# Shaping a nanobody against an ArsR-type helix-turn-helix protein

The starting design is a 119-residue nanobody that sits against a mostly helical surface of its target, using all three CDR loops and part of its framework. The target is an HTH arsR-type domain-containing protein from the unclassified Parcubacteria group, and the sequence here may be one domain of it.

Target: MANHRRIEILLLVRERGGITMEEISTALNCNFKTISMHTQKLVQAGLLNKKYVGRQVAHDLSPYGKTISRFIKSF

Starting nanobody: QVQLQESGGGLVQAGGSLRLSCAASGSDFNFQFWGWYRQAPGKLRELVAAIWGEDIQFFADSVKGRFTISRDNAKNTVYLQMNSLKAEDTAVYYCLALRLTREGEQEYWGQGTQVTVSS

Modelled complex:
Amino acid sequence: MANHRRIEILLLVRERGGITMEEISTALNCNFKTISMHTQKLVQAGLLNKKYVGRQVAHDLSPYGKTISRFIKSF
Amino acid sequence: QVQLQESGGGLVQAGGSLRLSCAASGSDFNFQFWGWYRQAPGKLRELVAAIWGEDIQFFADSVKGRFTISRDNAKNTVYLQMNSLKAEDTAVYYCLALRLTREGEQEYWGQGTQVTVSS
């Protein structure tokens, strides 16, 4: 539920900058409410930036998010 | 000079628990990111758990639900509580701290502490 979604979200946004919450939900096969909860926490923590594209919310990695994604992508 | 020192490793029976600590010395600043990584013989170093800021935590799938991570900023220390240990958890465990600046990051690694899980 849980913290592994945060890894998946950060790595997905790294791969596909400007991705919307609907696109994240579809790609991870995870309901919108759960995705919204994690993305809000990641924005509050300064790892994601959000943008409004019309009425939709899209995300990119912040500078700190770009750095951290290199350390949570081990191996 | 910043130095990280892990402690708390050792030999433990499967199903047992250990608590690892990693303390930073020689720093007059706190770290925004702490991570625990492990390396078994013949394998690459892999992420176990990490914490960003006060409450954003990351866990490898292999340890989810068994390990927890916490930090104590006053002691400049990160902890890894390892429960329900399995043989595949046997490895050298390393801590990492990142100092993030406008110009990049400085990474600091501990020397590692051995964890051995026996059957």

The nanobody's F33, L96, L98, E105 and E107 gather around target F71, and E105 also forms a salt bridge with target R70. In CDR2, W52, I56, F58 and F59 cover a surface that includes target N3, R6, A45 and Y64. Framework residues meet the target's C-terminal end.

Numbering runs sequentially along each chain and follows no antibody scheme. Every structure and binding outcome here is computed, and none is measured in a lab. Each design makes one change to the parent sequence, meaning the best sequence so far, and is compared with it.

## I56N

True or false: would I56N cost the nanobody some of its binding?

True: predicted binding falls sharply. In CDR2, I56 rests against target R6, K41 and A45, but with asparagine the nanobody cannot be placed reliably on the target. Alanine and the stems of arginine and lysine offer a hydrocarbon surface, which probably suits a polar amide poorly. The parent sequence keeps I56.

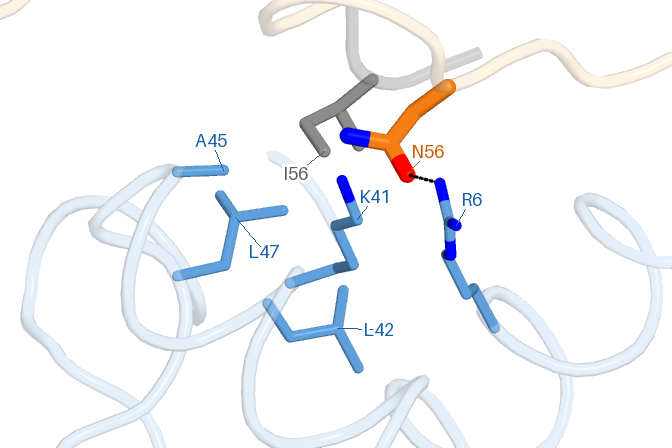
I56N beside target R6, K41 and A45, with the old side chain in gray, the new one in orange and target residues in blue. Only one of the repeated predictions is pictured each time, with dashes for its possible hydrogen bonds; the discussion ignores those that don't recur across predictions.

## I56V

True or false: does I56V strengthen binding to the target?

True: predicted binding improves. Valine keeps isoleucine's contact with target A45 and gives up those with R6 and K41. Nanobody D55 now forms a salt bridge with K41, and nanobody F58 reaches target L42. Trimming one carbon may free the lysine to pair with the aspartate while keeping position 56 nonpolar. I56V joins the parent sequence.

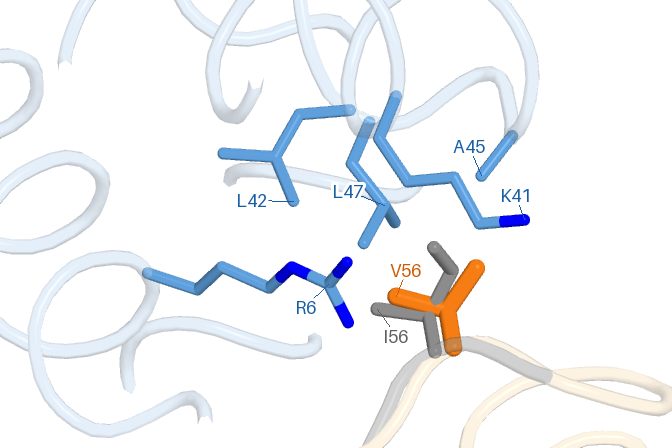
I56V with target R6, K41, L42 and A45.

## W52E

How is the effect of W52E on binding best characterised?

Unfavourable: modelled binding suffers. W52, in CDR2, hydrogen bonds to the backbone of target A45 and lies against target L47, Y64 and I68. Glutamate touches only Y64, to which it makes a hydrogen bond. That bond apparently cannot repay the loss of a broad ring on a hydrophobic patch, and W52 stays.

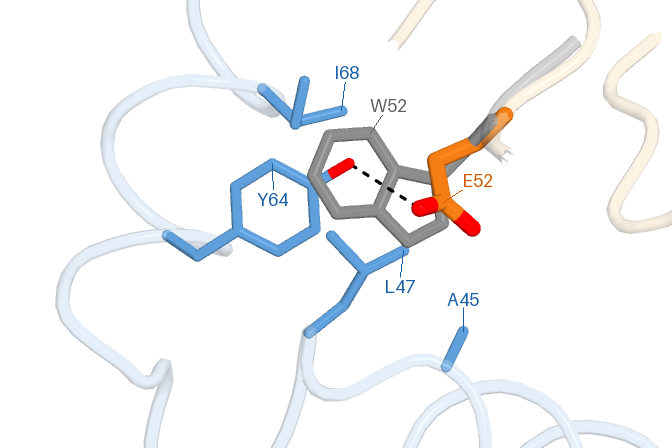
W52E among target A45, L47, Y64 and I68.

## F33H

After F33H, does the nanobody bind more or less avidly?

Much less avidly, the prediction suggests. F33, in CDR1, nestles against target I68, F71 and I72, whereas the histidine design yields no dependable binding arrangement. Histidine is aromatic too, but its ring nitrogens favour hydrogen-bond partners, which these nonpolar side chains cannot supply. That mismatch is a likely cause, and the change is dropped.

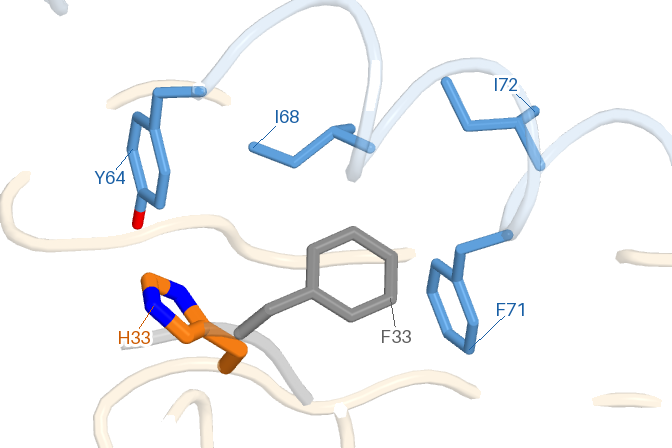
F33H facing target I68, F71 and I72.

## W52D

Is it true that W52D would cost the nanobody some binding?

Yes, and the computed loss is large. Where tryptophan spans target A45, L47, Y64 and I68, aspartate leaves the complex too uncertain for contacts to be assigned. It has glutamate's charge with less reach, so it plausibly covers even less of this patch. The parent sequence is unchanged.

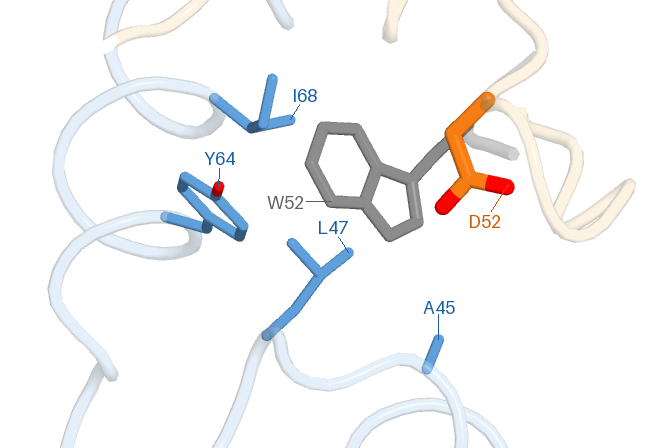
W52D laid onto the parent's pose, with target A45, L47, Y64 and I68.

## R102D

Is it true that R102D strengthens binding?

No: predicted binding is essentially unchanged. Neither arginine nor aspartate makes a lasting contact with the target from this CDR3 position, which probably explains why even a charge reversal matters so little. R102 is kept.

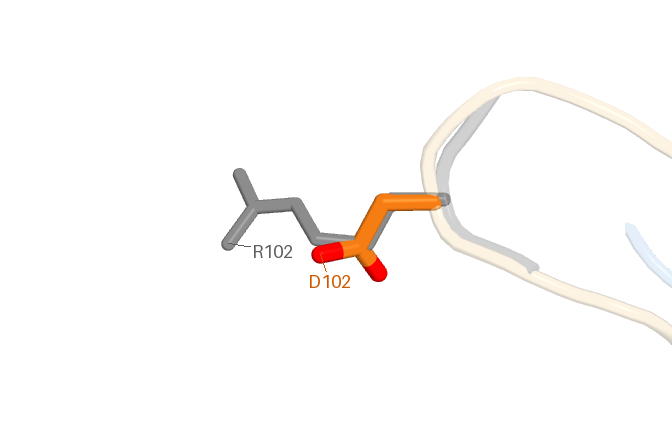
R102D, with no target residue near enough to be drawn.

## L96I

What effect does L96I have on binding?

A strongly unfavourable one, by prediction. L96, in CDR3, touches target F71, and isoleucine does the same, so the contacts do not explain the drop. Moving the branch point nearer the backbone might alter the fit against the ring or within the nanobody itself. Leucine remains.

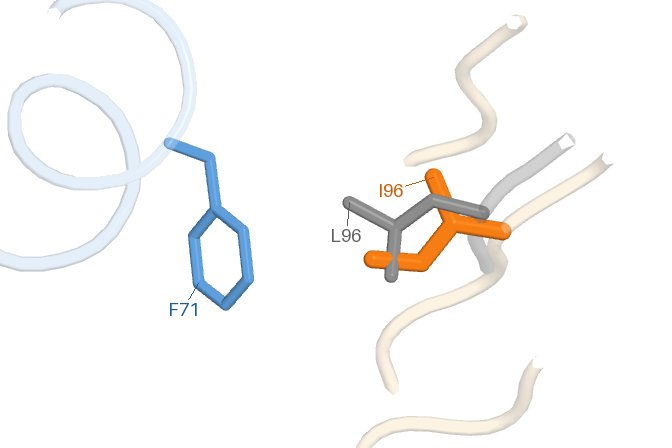
L96I next to target F71.

## F33M

With F33M, is the target held more or less tightly?

Less tightly, as modelled. Methionine keeps phenylalanine's contacts with target I68 and F71 but loses I72. Elsewhere, nanobody F58 picks up target L47, and nanobody L100 takes over from E105 against target T67. A flexible nonpolar chain seems a better substitute than histidine, yet it probably fills the space less well than a phenyl ring. F33 stays.

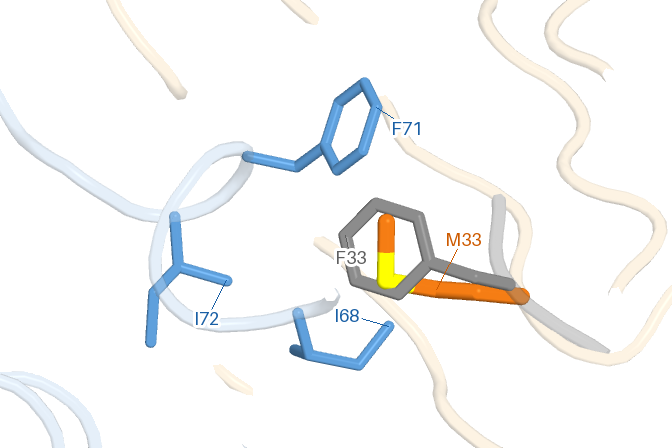
F33M with target I68, F71 and I72.

## L98F

True or false: would L98F sacrifice some binding?

True: much of the predicted binding is lost. In CDR3, L98 leans on target F71, and phenylalanine reaches both F71 and T67. Nanobody E105 switches from packing against T67 to hydrogen bonding with it. These contacts give no clear cause, though the larger ring may crowd its neighbours around F71. Touching more of the target is no guarantee of a better design, and L98 is retained.

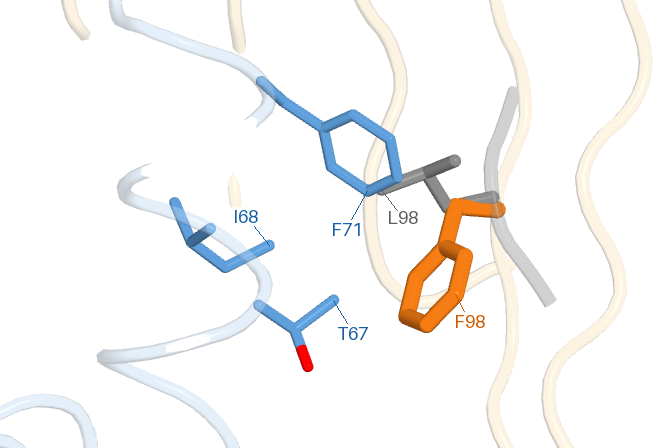
L98F near target T67, I68 and F71.

## Q57T

True or false: does Q57T tighten binding?

True: computed binding improves. Q57, in CDR2, hydrogen bonds through its backbone to target R6. Threonine preserves that bond and adds one to target N3. The gain could come from its hydroxyl, or from its short, beta-branched shape, which tends to favour an extended backbone. This design alone cannot separate the two. The parent sequence now carries I56V+Q57T.

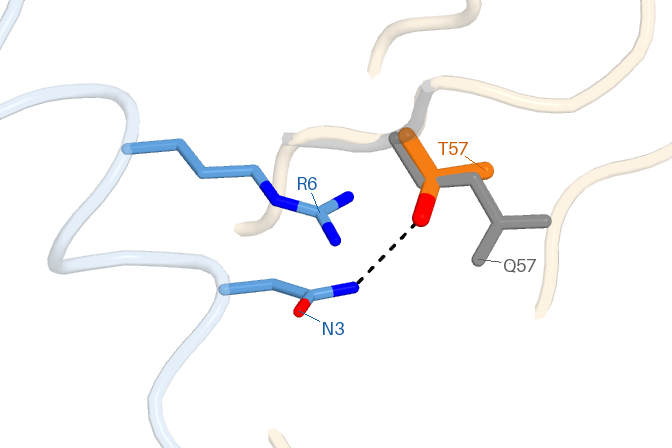
Q57T beside target N3 and R6.

## F58L

How does F58L affect binding?

Very unfavourably, according to the prediction. In the parent sequence, F58 of CDR2 lies against target R6, I7, L10 and L42. With leucine, no trustworthy placement of the nanobody emerges. Leucine is also hydrophobic, so the site appears to need the size or flatness of the ring as well. The change is discarded.

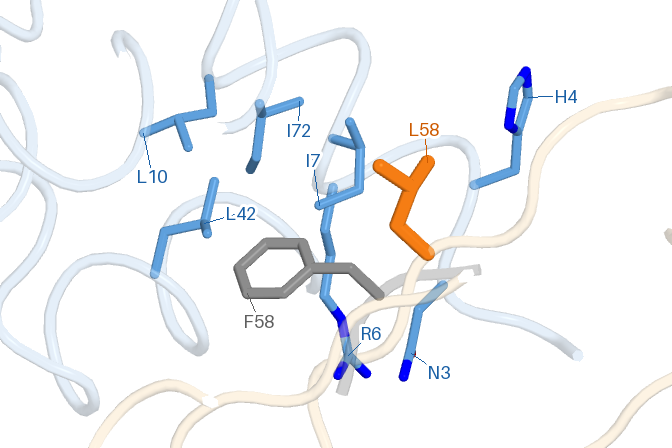
F58L among target R6, I7, L10 and L42.

## L100N

After L100N, does the nanobody bind more or less avidly?

Far less avidly, in the model. L100, in CDR3, rests on target Y64. Asparagine still touches that tyrosine, while elsewhere nanobody T57 loses its hydrogen bond to target N3. An amide is probably a poorer partner for the aromatic ring than leucine's hydrocarbon, even though the contact persists. L100 stays.

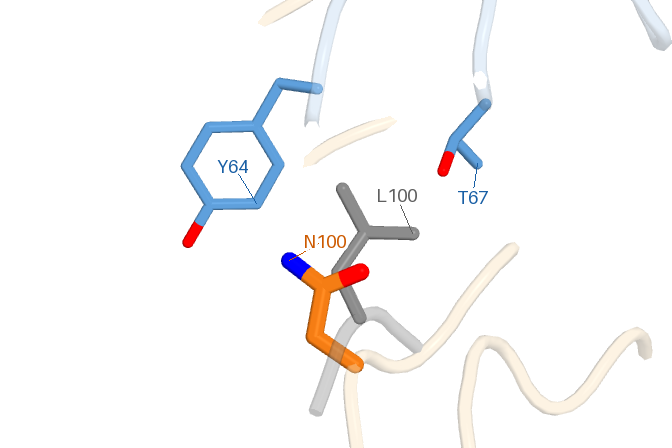
L100N with target Y64 and T67.

## L100D

Is it true that L100D would give up some binding?

Yes: predicted binding weakens, though less than with asparagine. Aspartate also keeps the contact with target Y64, and nanobody F58 gains one with target I68. Both polar replacements fall short of leucine, which suggests a preference for nonpolar packing here, but the contacts do not establish why the charged one does less harm. The parent sequence stands.

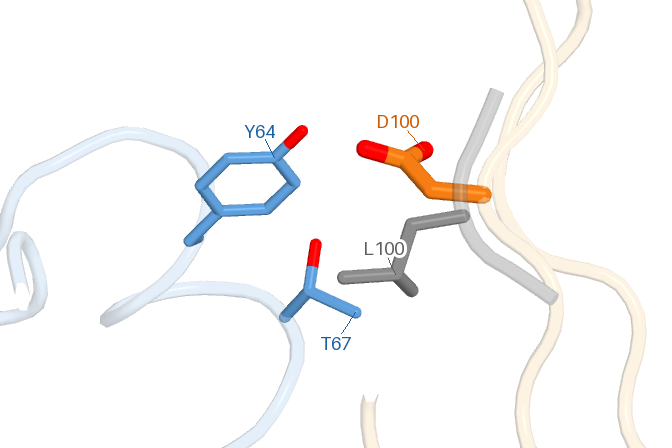
L100D with target Y64 and T67.

## T57L

Is it true that T57L strengthens binding?

No: modelled binding becomes much weaker. Leucine meets target L47 but loses both the hydrogen bond to target N3 and the backbone bond to R6. Nanobody L100 gains target T67, yet F33 parts from target F71, and framework R45 loses its packing and backbone hydrogen bond with target F75. Such scattered effects suggest that leucine shifts how the whole nanobody sits. T57 is kept.

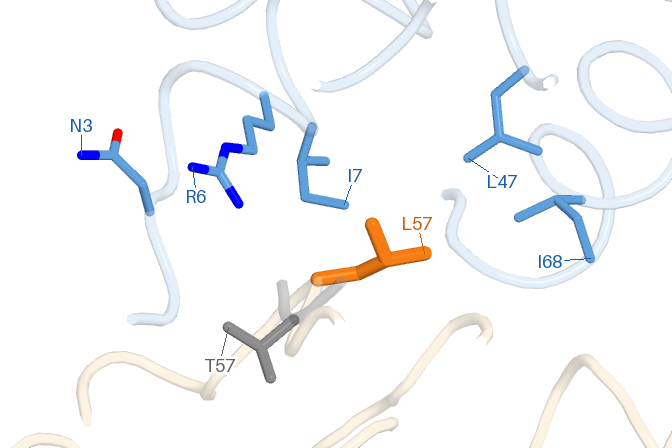
T57L amid target N3, R6 and L47.

## T57V

How is the effect of T57V best described?

Neutral: predicted binding is about the same. Valine has nearly threonine's shape, with a methyl in place of the hydroxyl. It loses the hydrogen bond to target N3 and keeps the backbone bond to target R6. This implies that threonine's advantage over glutamine and leucine owes more to its compact, branched shape than to its hydroxyl. With no clear gain, the parent sequence retains T57.

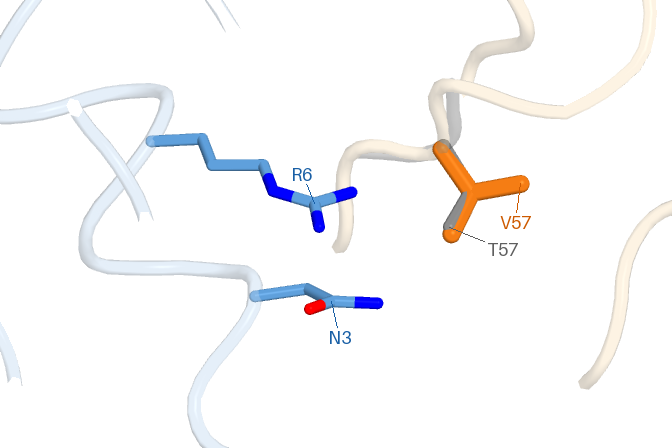
T57V beside target N3 and R6.

## F58H

Does F58H leave the nanobody binding more or less tightly?

Far less tightly, by computation. Phenylalanine's seat on target R6, I7, L10 and L42 gives way to a complex with no well-defined arrangement. Histidine supplies a flat ring, but one that is presumably too small and polar for this largely hydrophobic site. F58 remains.

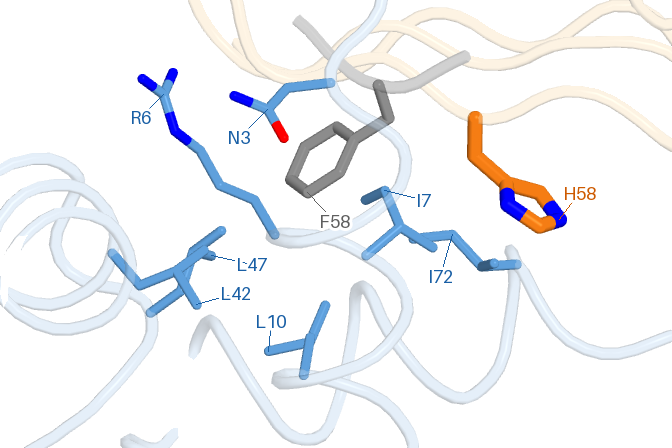
F58H facing target R6, I7, L10 and L42.

## F58V

True or false: would F58V cost some binding?

True: predicted binding drops steeply, and the nanobody's position is again uncertain. Valine is probably too short to span target R6, I7, L10 and L42 as phenylalanine does. Together with leucine and histidine, it suggests that the site needs a side chain that is at once large, flat and nonpolar. The change is not adopted.

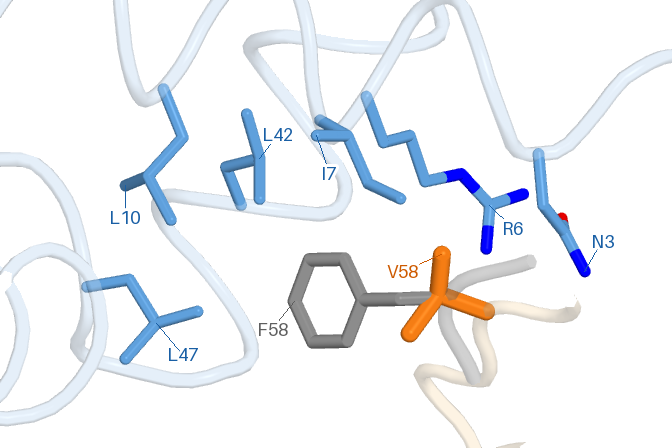
F58V with target R6, I7, L10 and L42.

## F59Q

True or false: does F59Q improve binding?

False: binding is predicted to be much weaker. F59, in CDR2, sits against target N3, whereas glutamine only grazes target M1, N3, H4 and I7. Nanobody F58 gains target I72, but D55 loses its salt bridge to target K41, and R45 lets go of target F75. The rigid ring may brace the nanobody in an orientation that supports those other contacts. F59 stays.

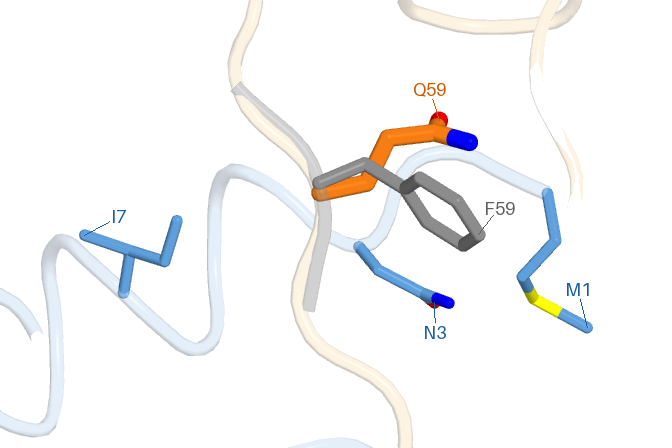
F59Q near target M1, N3 and I7.

## W52G

After W52G, is the target bound more or less avidly?

Much less avidly, the model indicates. Glycine has no side chain and keeps none of tryptophan's contacts with target A45, L47, Y64 and I68. Its neighbours adjust: nanobody E54 touches A45 and makes a backbone hydrogen bond to target K41, V56 reaches target R6, and D55 loses its salt bridge to K41. Since glycine adds no charge, the missing ring is probably a problem it shares with glutamate and aspartate. W52 is retained.

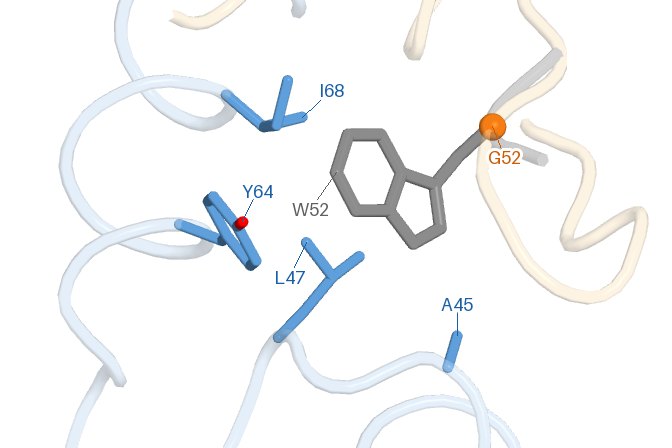
W52G with target A45, L47, Y64 and I68.

## What does this target want from a binder?

The best design overall is I56V+Q57T. It is predicted to bind far better than the starting nanobody, and its interface is modelled with confidence.

Final sequence: QVQLQESGGGLVQAGGSLRLSCAASGSDFNFQFWGWYRQAPGKLRELVAAIWGEDVTFFADSVKGRFTISRDNAKNTVYLQMNSLKAEDTAVYYCLALRLTREGEQEYWGQGTQVTVSS

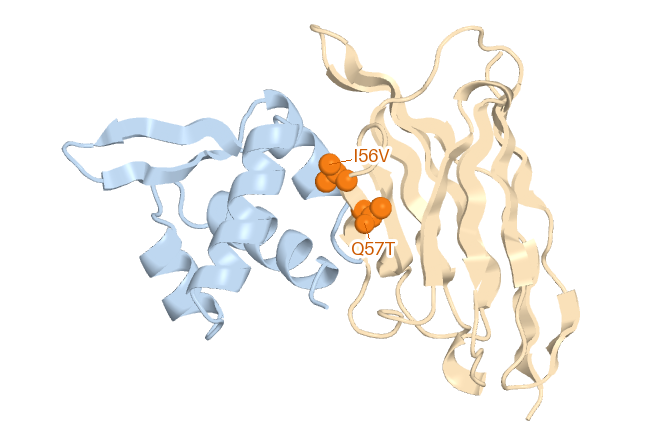
The whole final complex, with the target in pale blue, the nanobody in pale orange and the I56V+Q57T side chains as orange spheres.

The predictions favour large aromatic side chains on the target's hydrophobic patches: nanobody F33 on target I68, F71 and I72; W52 across target A45, L47, Y64 and I68; and F58 on target R6, I7, L10 and L42. They also favour keeping F59 by target N3, and leucines at nanobody positions 96 and 98 against target F71 and at 100 against target Y64.

At nanobody positions 56 and 57 they favour small, beta-branched residues: valine at 56, and threonine or valine at 57 with its backbone bonded to target R6. The best design also has salt bridges from D55 to target K41 and from E105 to target R70, plus framework contacts around target F75, though no design tests these directly.

The predictions argue against shrinking the aromatic residues, putting polar or charged groups in place of nonpolar contacts, and using leucine at 57. Around target F71, even a shifted branch or an added ring fares badly, so shape appears to matter there as well as hydrophobicity.